# Design review: a minibinder against a Pseudomonas DUF7716 domain-containing protein

The starting design is a 65-residue minibinder that lays its first and third helices against a largely acidic face of the target, a DUF7716 domain-containing protein from Pseudomonas. All structures and outcomes here are computed predictions, not experimental measurements.

Target sequence: MDLKSCKTQHVEVKMKTYSIREVILNISEMPDSWFYLPDTPWTLDTKGAFSLDSRDFPPDSTDHLPPQVLVEGWKETLETPIIEDIISNVNEQLPHPSVENYFDAFKFYYENDAFKIFKT

Starting binder: NPAGEEPVSRKTRRAMYAVVRTLSYLILRGQLSEEEATALVARVGSPALDRIWQREAAKVRKRRQ

Folding the sequences together gives this model.
């Protein structure tokens, strides 16, 4: 085993991961940034990560991004204020929304840049 | 009222965030005042950009403490 290989293995995962379920149910406790997810079909149990605060880095830096963006091809999805708006919008449409309703609205907004319309 | 608001596309929001992040970077380096940045944002006349800037400006003030 060479020393170069050992030294490169000191790269730490810097960012906490959250399932989509956790983000939806705890949005007020999430970082105020962009949420990154794997480029695969999502479920409520799919794990993602928020970027670090870009103000800690120059505008051209990528050091604020989850390392999974480079290593696993995770993609930018939605930012915290929009996720807040999605949740509020669902709450205004449905008296007792399920986590599945919020998830459907999240996916719809990501794909369409629009709020999902629900029937009661 | 999120249900009554017209959404702004993700592409446009990304551009808006890039603008406000650049402004905040310049403020933190002492190369722009917050008053100058707010005036620039206000000239655009976009409620979405105003909202994005207000959240960013609050973060800048906190970091300057």

On binder helix 1, Arg10, Arg14 and Tyr17 gather around target Trp34, while Arg13 forms salt bridges with target Glu79 and Asp113. On helix 3, Arg51, Arg55, Lys59 and Arg63 pair with target carboxylates, and Glu56 pairs with the target's own Arg55. Each mutant is made from the parent, the best binder design so far.

## Arg14→Leu

Binder Arg14 lies against target Trp34 and forms a salt bridge with target Glu76. Changing it to leucine sharply decreases predicted affinity, and the parent is kept. The mutant has no reliable modelled pose. Leucine could offer the tryptophan a nonpolar surface, but it has no charge for the glutamate.

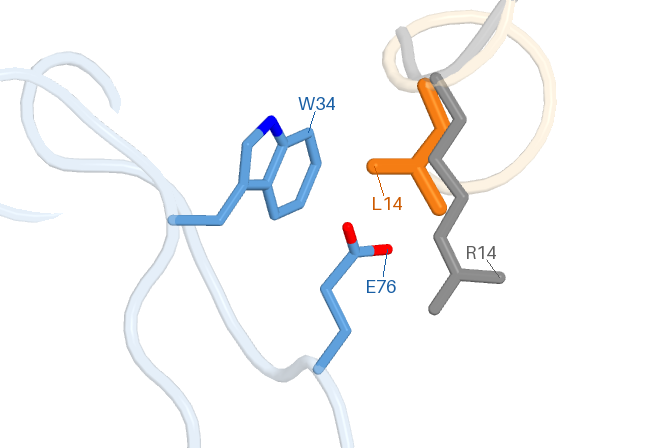
Arg14→Leu laid onto the parent's pose, with the old side chain gray, the new one orange, and target Trp34 and Glu76 blue. Only one of the repeated predictions is pictured each time, with dashes for its possible hydrogen bonds; the text goes by what most predictions agree on, which may be fewer bonds.

## Arg14→Tyr

Tyrosine replaces the same arginine beside target Trp34 and Glu76. The mutation likely makes a far looser binder and is set aside. No dependable placement emerges, which suggests that a ring and a hydroxyl cannot stand in for a flexible, positive side chain.

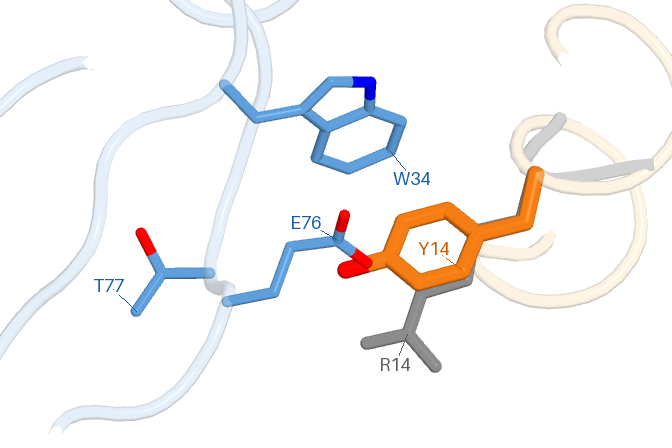
Arg14→Tyr overlaid on the parent's pose, with target Trp34, Glu76 and Thr77.

## Arg14→Gly

Glycine removes the side chain that reaches target Trp34 and Glu76. This mutant's predicted affinity falls steeply, so the parent stays. Its position on the target is uncertain. Besides giving up those contacts, glycine may make helix 1 less stable.

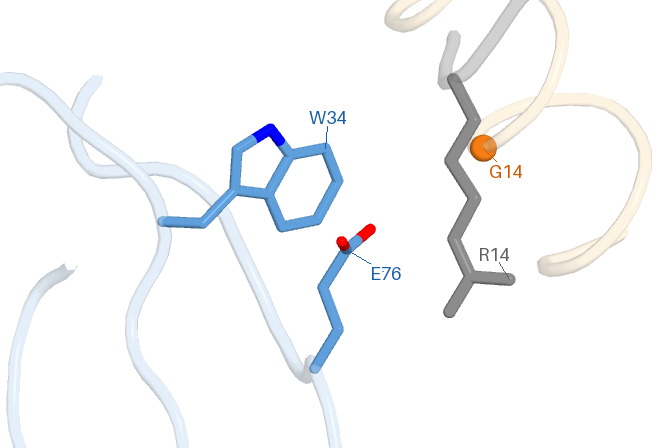
Arg14→Gly beside target Trp34 and Glu76.

## Arg10→His

Binder Arg10, a turn earlier in helix 1, rests on target Trp34 and Tyr110 and makes a backbone hydrogen bond with target Asp113. Built from the parent, the histidine mutant is predicted to be much the weaker binder and is dropped. It cannot be placed with confidence. Histidine is shorter and mostly neutral, so it probably suits this aromatic, acid-edged site less well.

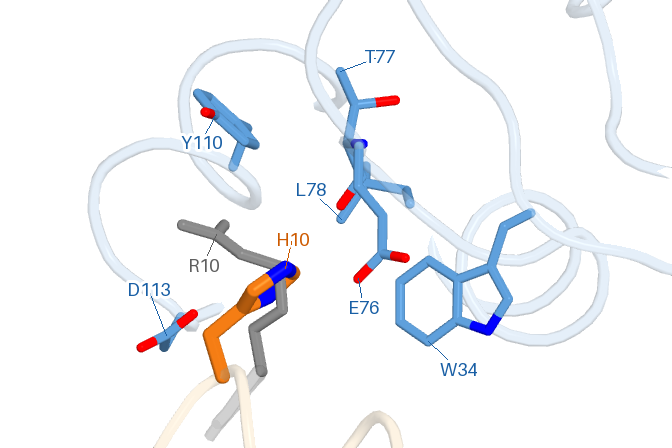
Arg10→His among target Trp34, Glu76, Thr77, Leu78, Tyr110 and Asp113.

## Tyr17→Lys

Binder Tyr17, on helix 1, contacts target Trp34 and Glu79 and hydrogen-bonds to the latter. The change to lysine greatly decreases computed affinity and is not kept. No convincing pose results. Although lysine could pair with the glutamate, that apparently does not replace a broad ring against the tryptophan.

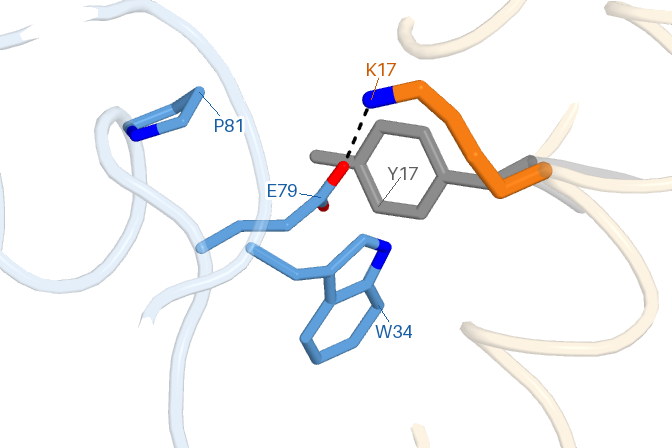
Arg-flanked position aside, the Tyr17→Lys mutation is shown with target Trp34, Glu79 and Pro81.

## Tyr25→His, Arg55→Val and Arg63→Val

Binder Tyr25, on helix 1, has no lasting target contact. Binder Arg55 bridges to target Asp32 and Glu84 and leans on target Pro81, while binder Arg63 pairs with target Asp53 and Asp56. Together the mutations likely make a far looser binder, and none is kept. The mutant has no trustworthy pose. Lost salt bridges along helix 3 are a plausible cause, but no single mutation can be blamed.

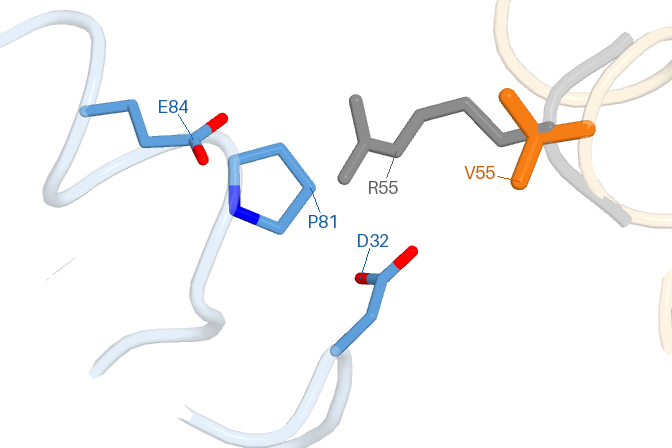
Binder Arg55→Val with target Asp32, Pro81 and Glu84.

## Arg63→Asn

Binder Arg63 pairs with target Asp53 and Asp56 but also sits near the positive target Arg55. With asparagine there, predicted affinity is roughly maintained, and the parent stays. Asn63 makes no persistent contact with the target. Relief from repulsion may offset the lost attraction, or salt bridges this near the chain's end may contribute little.

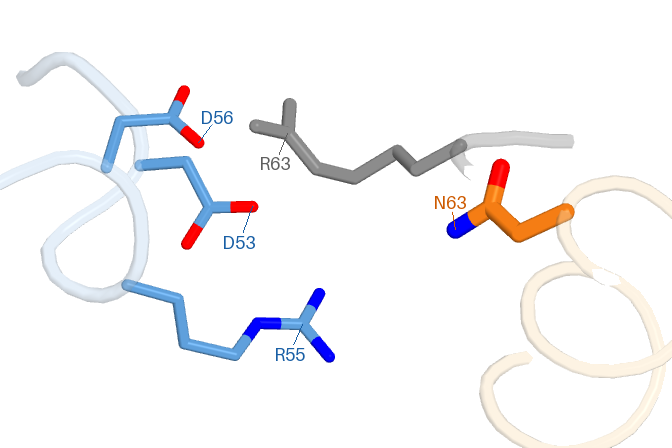
Arg63→Asn with target Asp53, Arg55 and Asp56.

## Arg55→Glu

This mutation reverses the charge of binder Arg55, which meets target Asp32, Pro81 and Glu84. The mutant is predicted to be the weaker binder and is discarded. Glu55 holds no steady contact, probably because the target's acids repel it.

Elsewhere, binder Arg10 loses target Trp34, and binder Arg51 loses its salt bridge to target Asp85. Binder Thr22 and Tyr25 gain contacts with target Pro59 and Phe57, respectively, suggesting that the binder shifts.

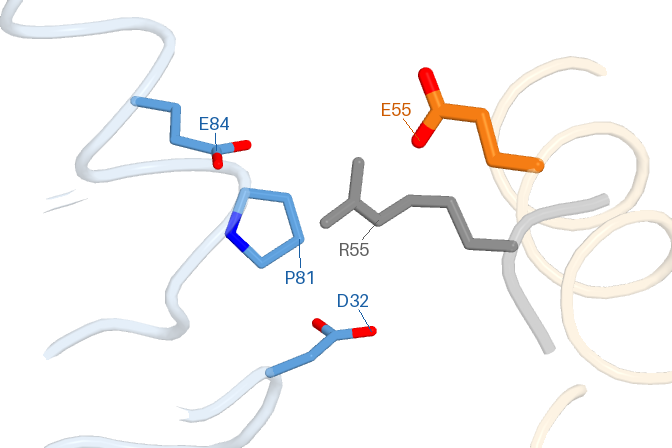
Binder Arg55→Glu with target Asp32, Pro81 and Glu84.

## Arg10→Asn

Asparagine replaces the binder arginine that spans target Trp34 and Tyr110. The change strongly decreases predicted affinity, so Arg10 stays. No reliable complex emerges. As with histidine, a shorter side chain without a firm positive charge seems a poor partner for these rings.

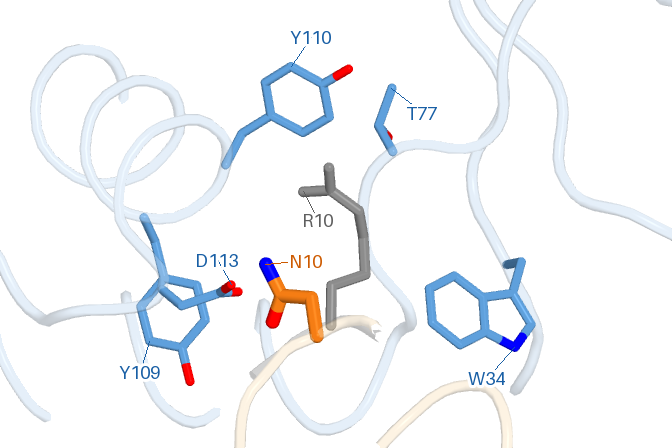
Arg10→Asn laid onto the parent's pose, with target Trp34, Thr77, Tyr109, Tyr110 and Asp113.

## Arg14→Pro

Proline takes the place of binder Arg14, the partner of target Trp34 and Glu76. It likely makes the binder much looser than the parent and is rejected. The pose is unresolved. Like leucine, tyrosine and glycine, proline cannot form the salt bridge, and it may also kink helix 1.

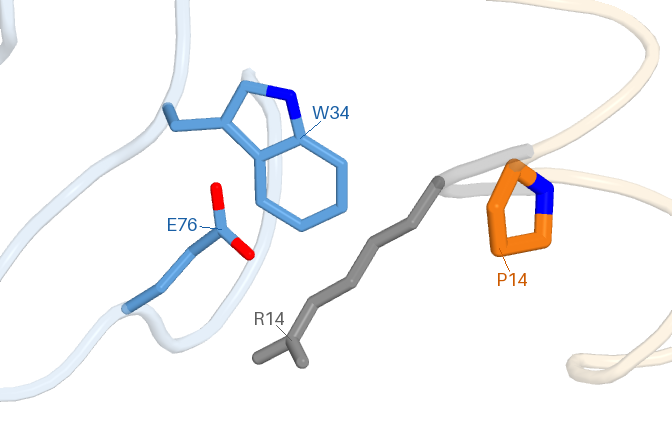
Arg14→Pro beside target Trp34 and Glu76.

## Pro7→Lys, Arg10→Lys and Tyr17→Asn

Binder Pro7, in the opening loop, only grazes target Asp113. Binder Arg10 and Tyr17 both touch target Trp34, as well as target Tyr110 and Glu79, respectively. The triple mutant's predicted affinity drops sharply, and the parent stands. Its binding mode is uncertain. Disturbed packing around the tryptophan is a likely cause, but whether lysine alone is tolerated at position 10 remains open.

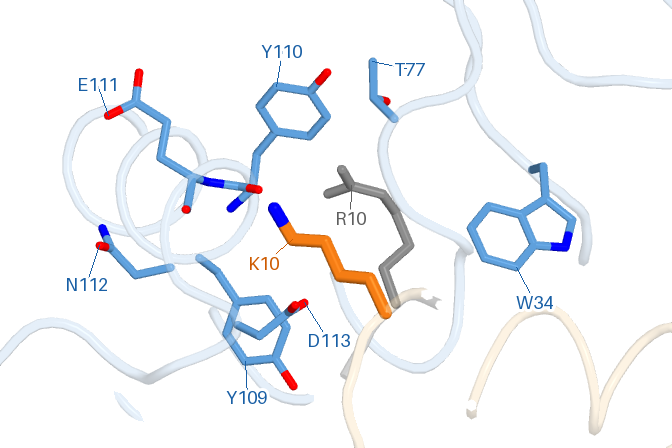
Arg10→Lys overlaid on the parent's pose, with target residues including Trp34, Tyr109, Tyr110 and Asp113.

## Arg14→Lys

Lysine replaces binder Arg14 against target Trp34 and Glu76. This mutant is predicted to be the stronger binder and becomes the parent. Lys14 keeps both the packing and the salt bridge to the glutamate. Since leucine, tyrosine, glycine and proline all fare badly, the site appears to need a positive charge on a long, flexible chain. The contacts do not explain why lysine beats arginine.

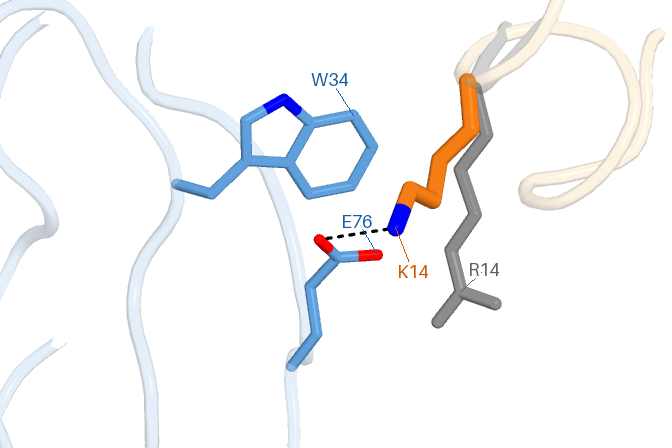
Arg14→Lys beside target Trp34 and Glu76.

## Thr22→Val

In the Lys14 parent, binder Thr22 on helix 1 has no regular contact with the target. Valine likely makes a tighter binder and is carried forward. Val22 also stays clear of the target. Binder Arg21 loses contact with target Arg55, and binder Glu56 comes near the like-charged target Asp32, neither of which explains the gain. Better packing within the binder is one possibility.

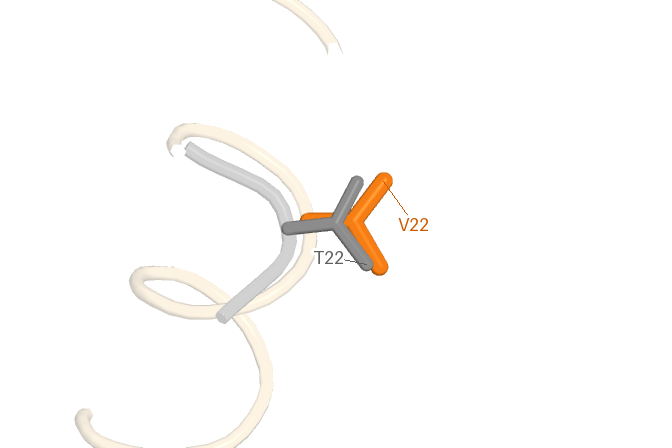
Thr22→Val, with no target residue near enough to be drawn.

## Ala3→Leu, Tyr25→Trp and Arg63→Lys

Binder Ala3, in the opening loop, and Tyr25 make no sustained target contact. Binder Arg63 pairs with target Asp53 and Asp56, close to target Arg55. The combined change increases predicted affinity, and all three mutations join the parent.

Leu3 brushes target Asn89 and Glu92, and Trp25 settles against target Pro59. Lys63 keeps the salt bridges and now rests against target Arg55. An indole ring is a good partner for proline and may help, but the mutations' separate effects are unknown.

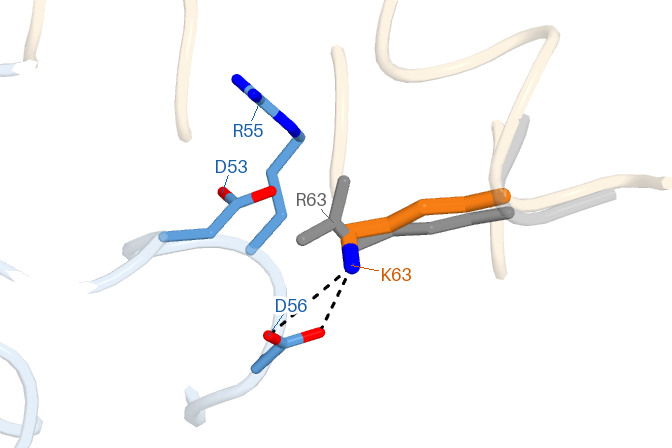
Arg63→Lys with target Asp53, Arg55 and Asp56.

## Ala48→Tyr

Binder Ala48, on helix 3, does not consistently reach the target. The tyrosine mutant is predicted to be the weaker binder, so alanine stays. Yet Tyr48 hydrogen-bonds to target Glu79 and touches target Ile82, while binder Trp25 and Arg51 gain contacts with target Pro58 and Pro81, respectively. These additions do not explain the decline, though the bulky ring may crowd a site already served by binder Arg13.

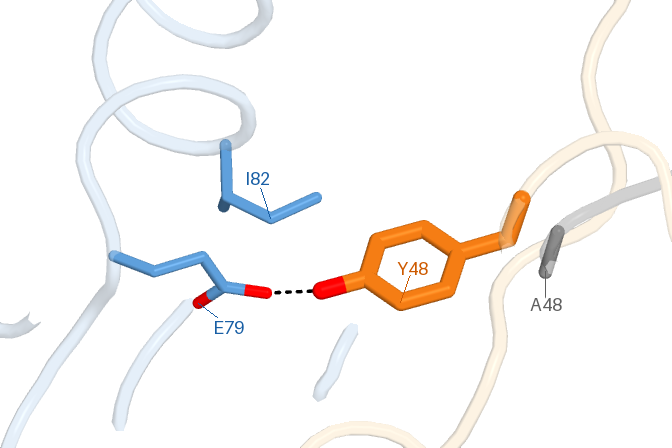
Ala48→Tyr with target Glu79 and Ile82.

## Glu56→Asp

Binder Glu56, on helix 3, forms a salt bridge with target Arg55 and lies near the negative target Asp32. Shortening it to aspartate leaves predicted affinity about the same, and the parent is kept. Asp56 retains the bridge, packs against that arginine and is no longer close to target Asp32. Binder Val22 and Trp25 pick up target Pro59 and Pro58, respectively. Either acid seems able to supply the pairing.

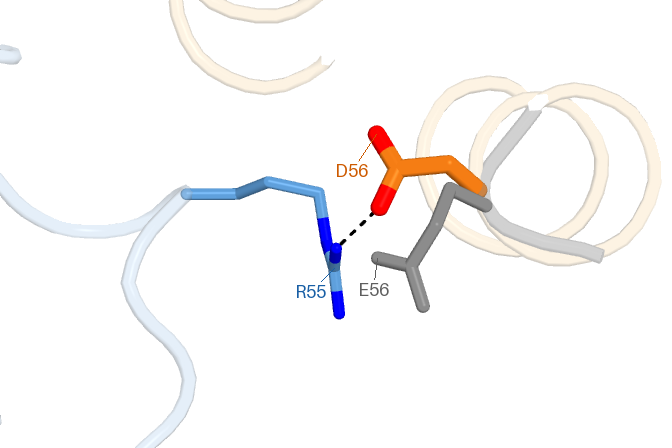
Glu56→Asp with target Arg55.

## The resulting design

The best design carries Ala3→Leu, Arg14→Lys, Thr22→Val, Tyr25→Trp and Arg63→Lys. It is predicted to bind far better than the start, and its interface is modelled with confidence.

Final binder: NPLGEEPVSRKTRKAMYAVVRVLSWLILRGQLSEEEATALVARVGSPALDRIWQREAAKVRKKRQ

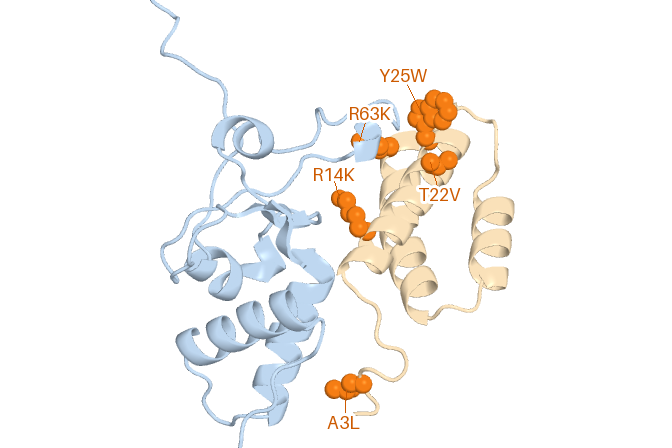
The final complex, with the target pale blue, the binder pale orange, and side chains that differ from the start as orange spheres.

## What this target wants from a binder

The predictions favor a helix that surrounds target Trp34 while satisfying the neighboring acids. On the binder, that means arginine at 10, tyrosine at 17, and a long positive side chain at 14, preferably lysine. Binder Arg13 adds salt bridges, and Arg21 hydrogen-bonds to the target backbone at Ser54, Pro58, Pro59 and Ser61, though neither is tested by mutation. Valine is favored over threonine at binder position 22, while Leu3, Trp25 and Lys63 are supported only as a set.

On helix 3, the predictions favor keeping binder Arg55 between target Asp32 and Glu84. Binder position 56 accepts either acid, and position 63 can give up its charge at little predicted cost. They disfavor uncharged replacements at 10 or 14, lysine at 17, a negative charge at 55, and tyrosine at 48 despite its extra contacts.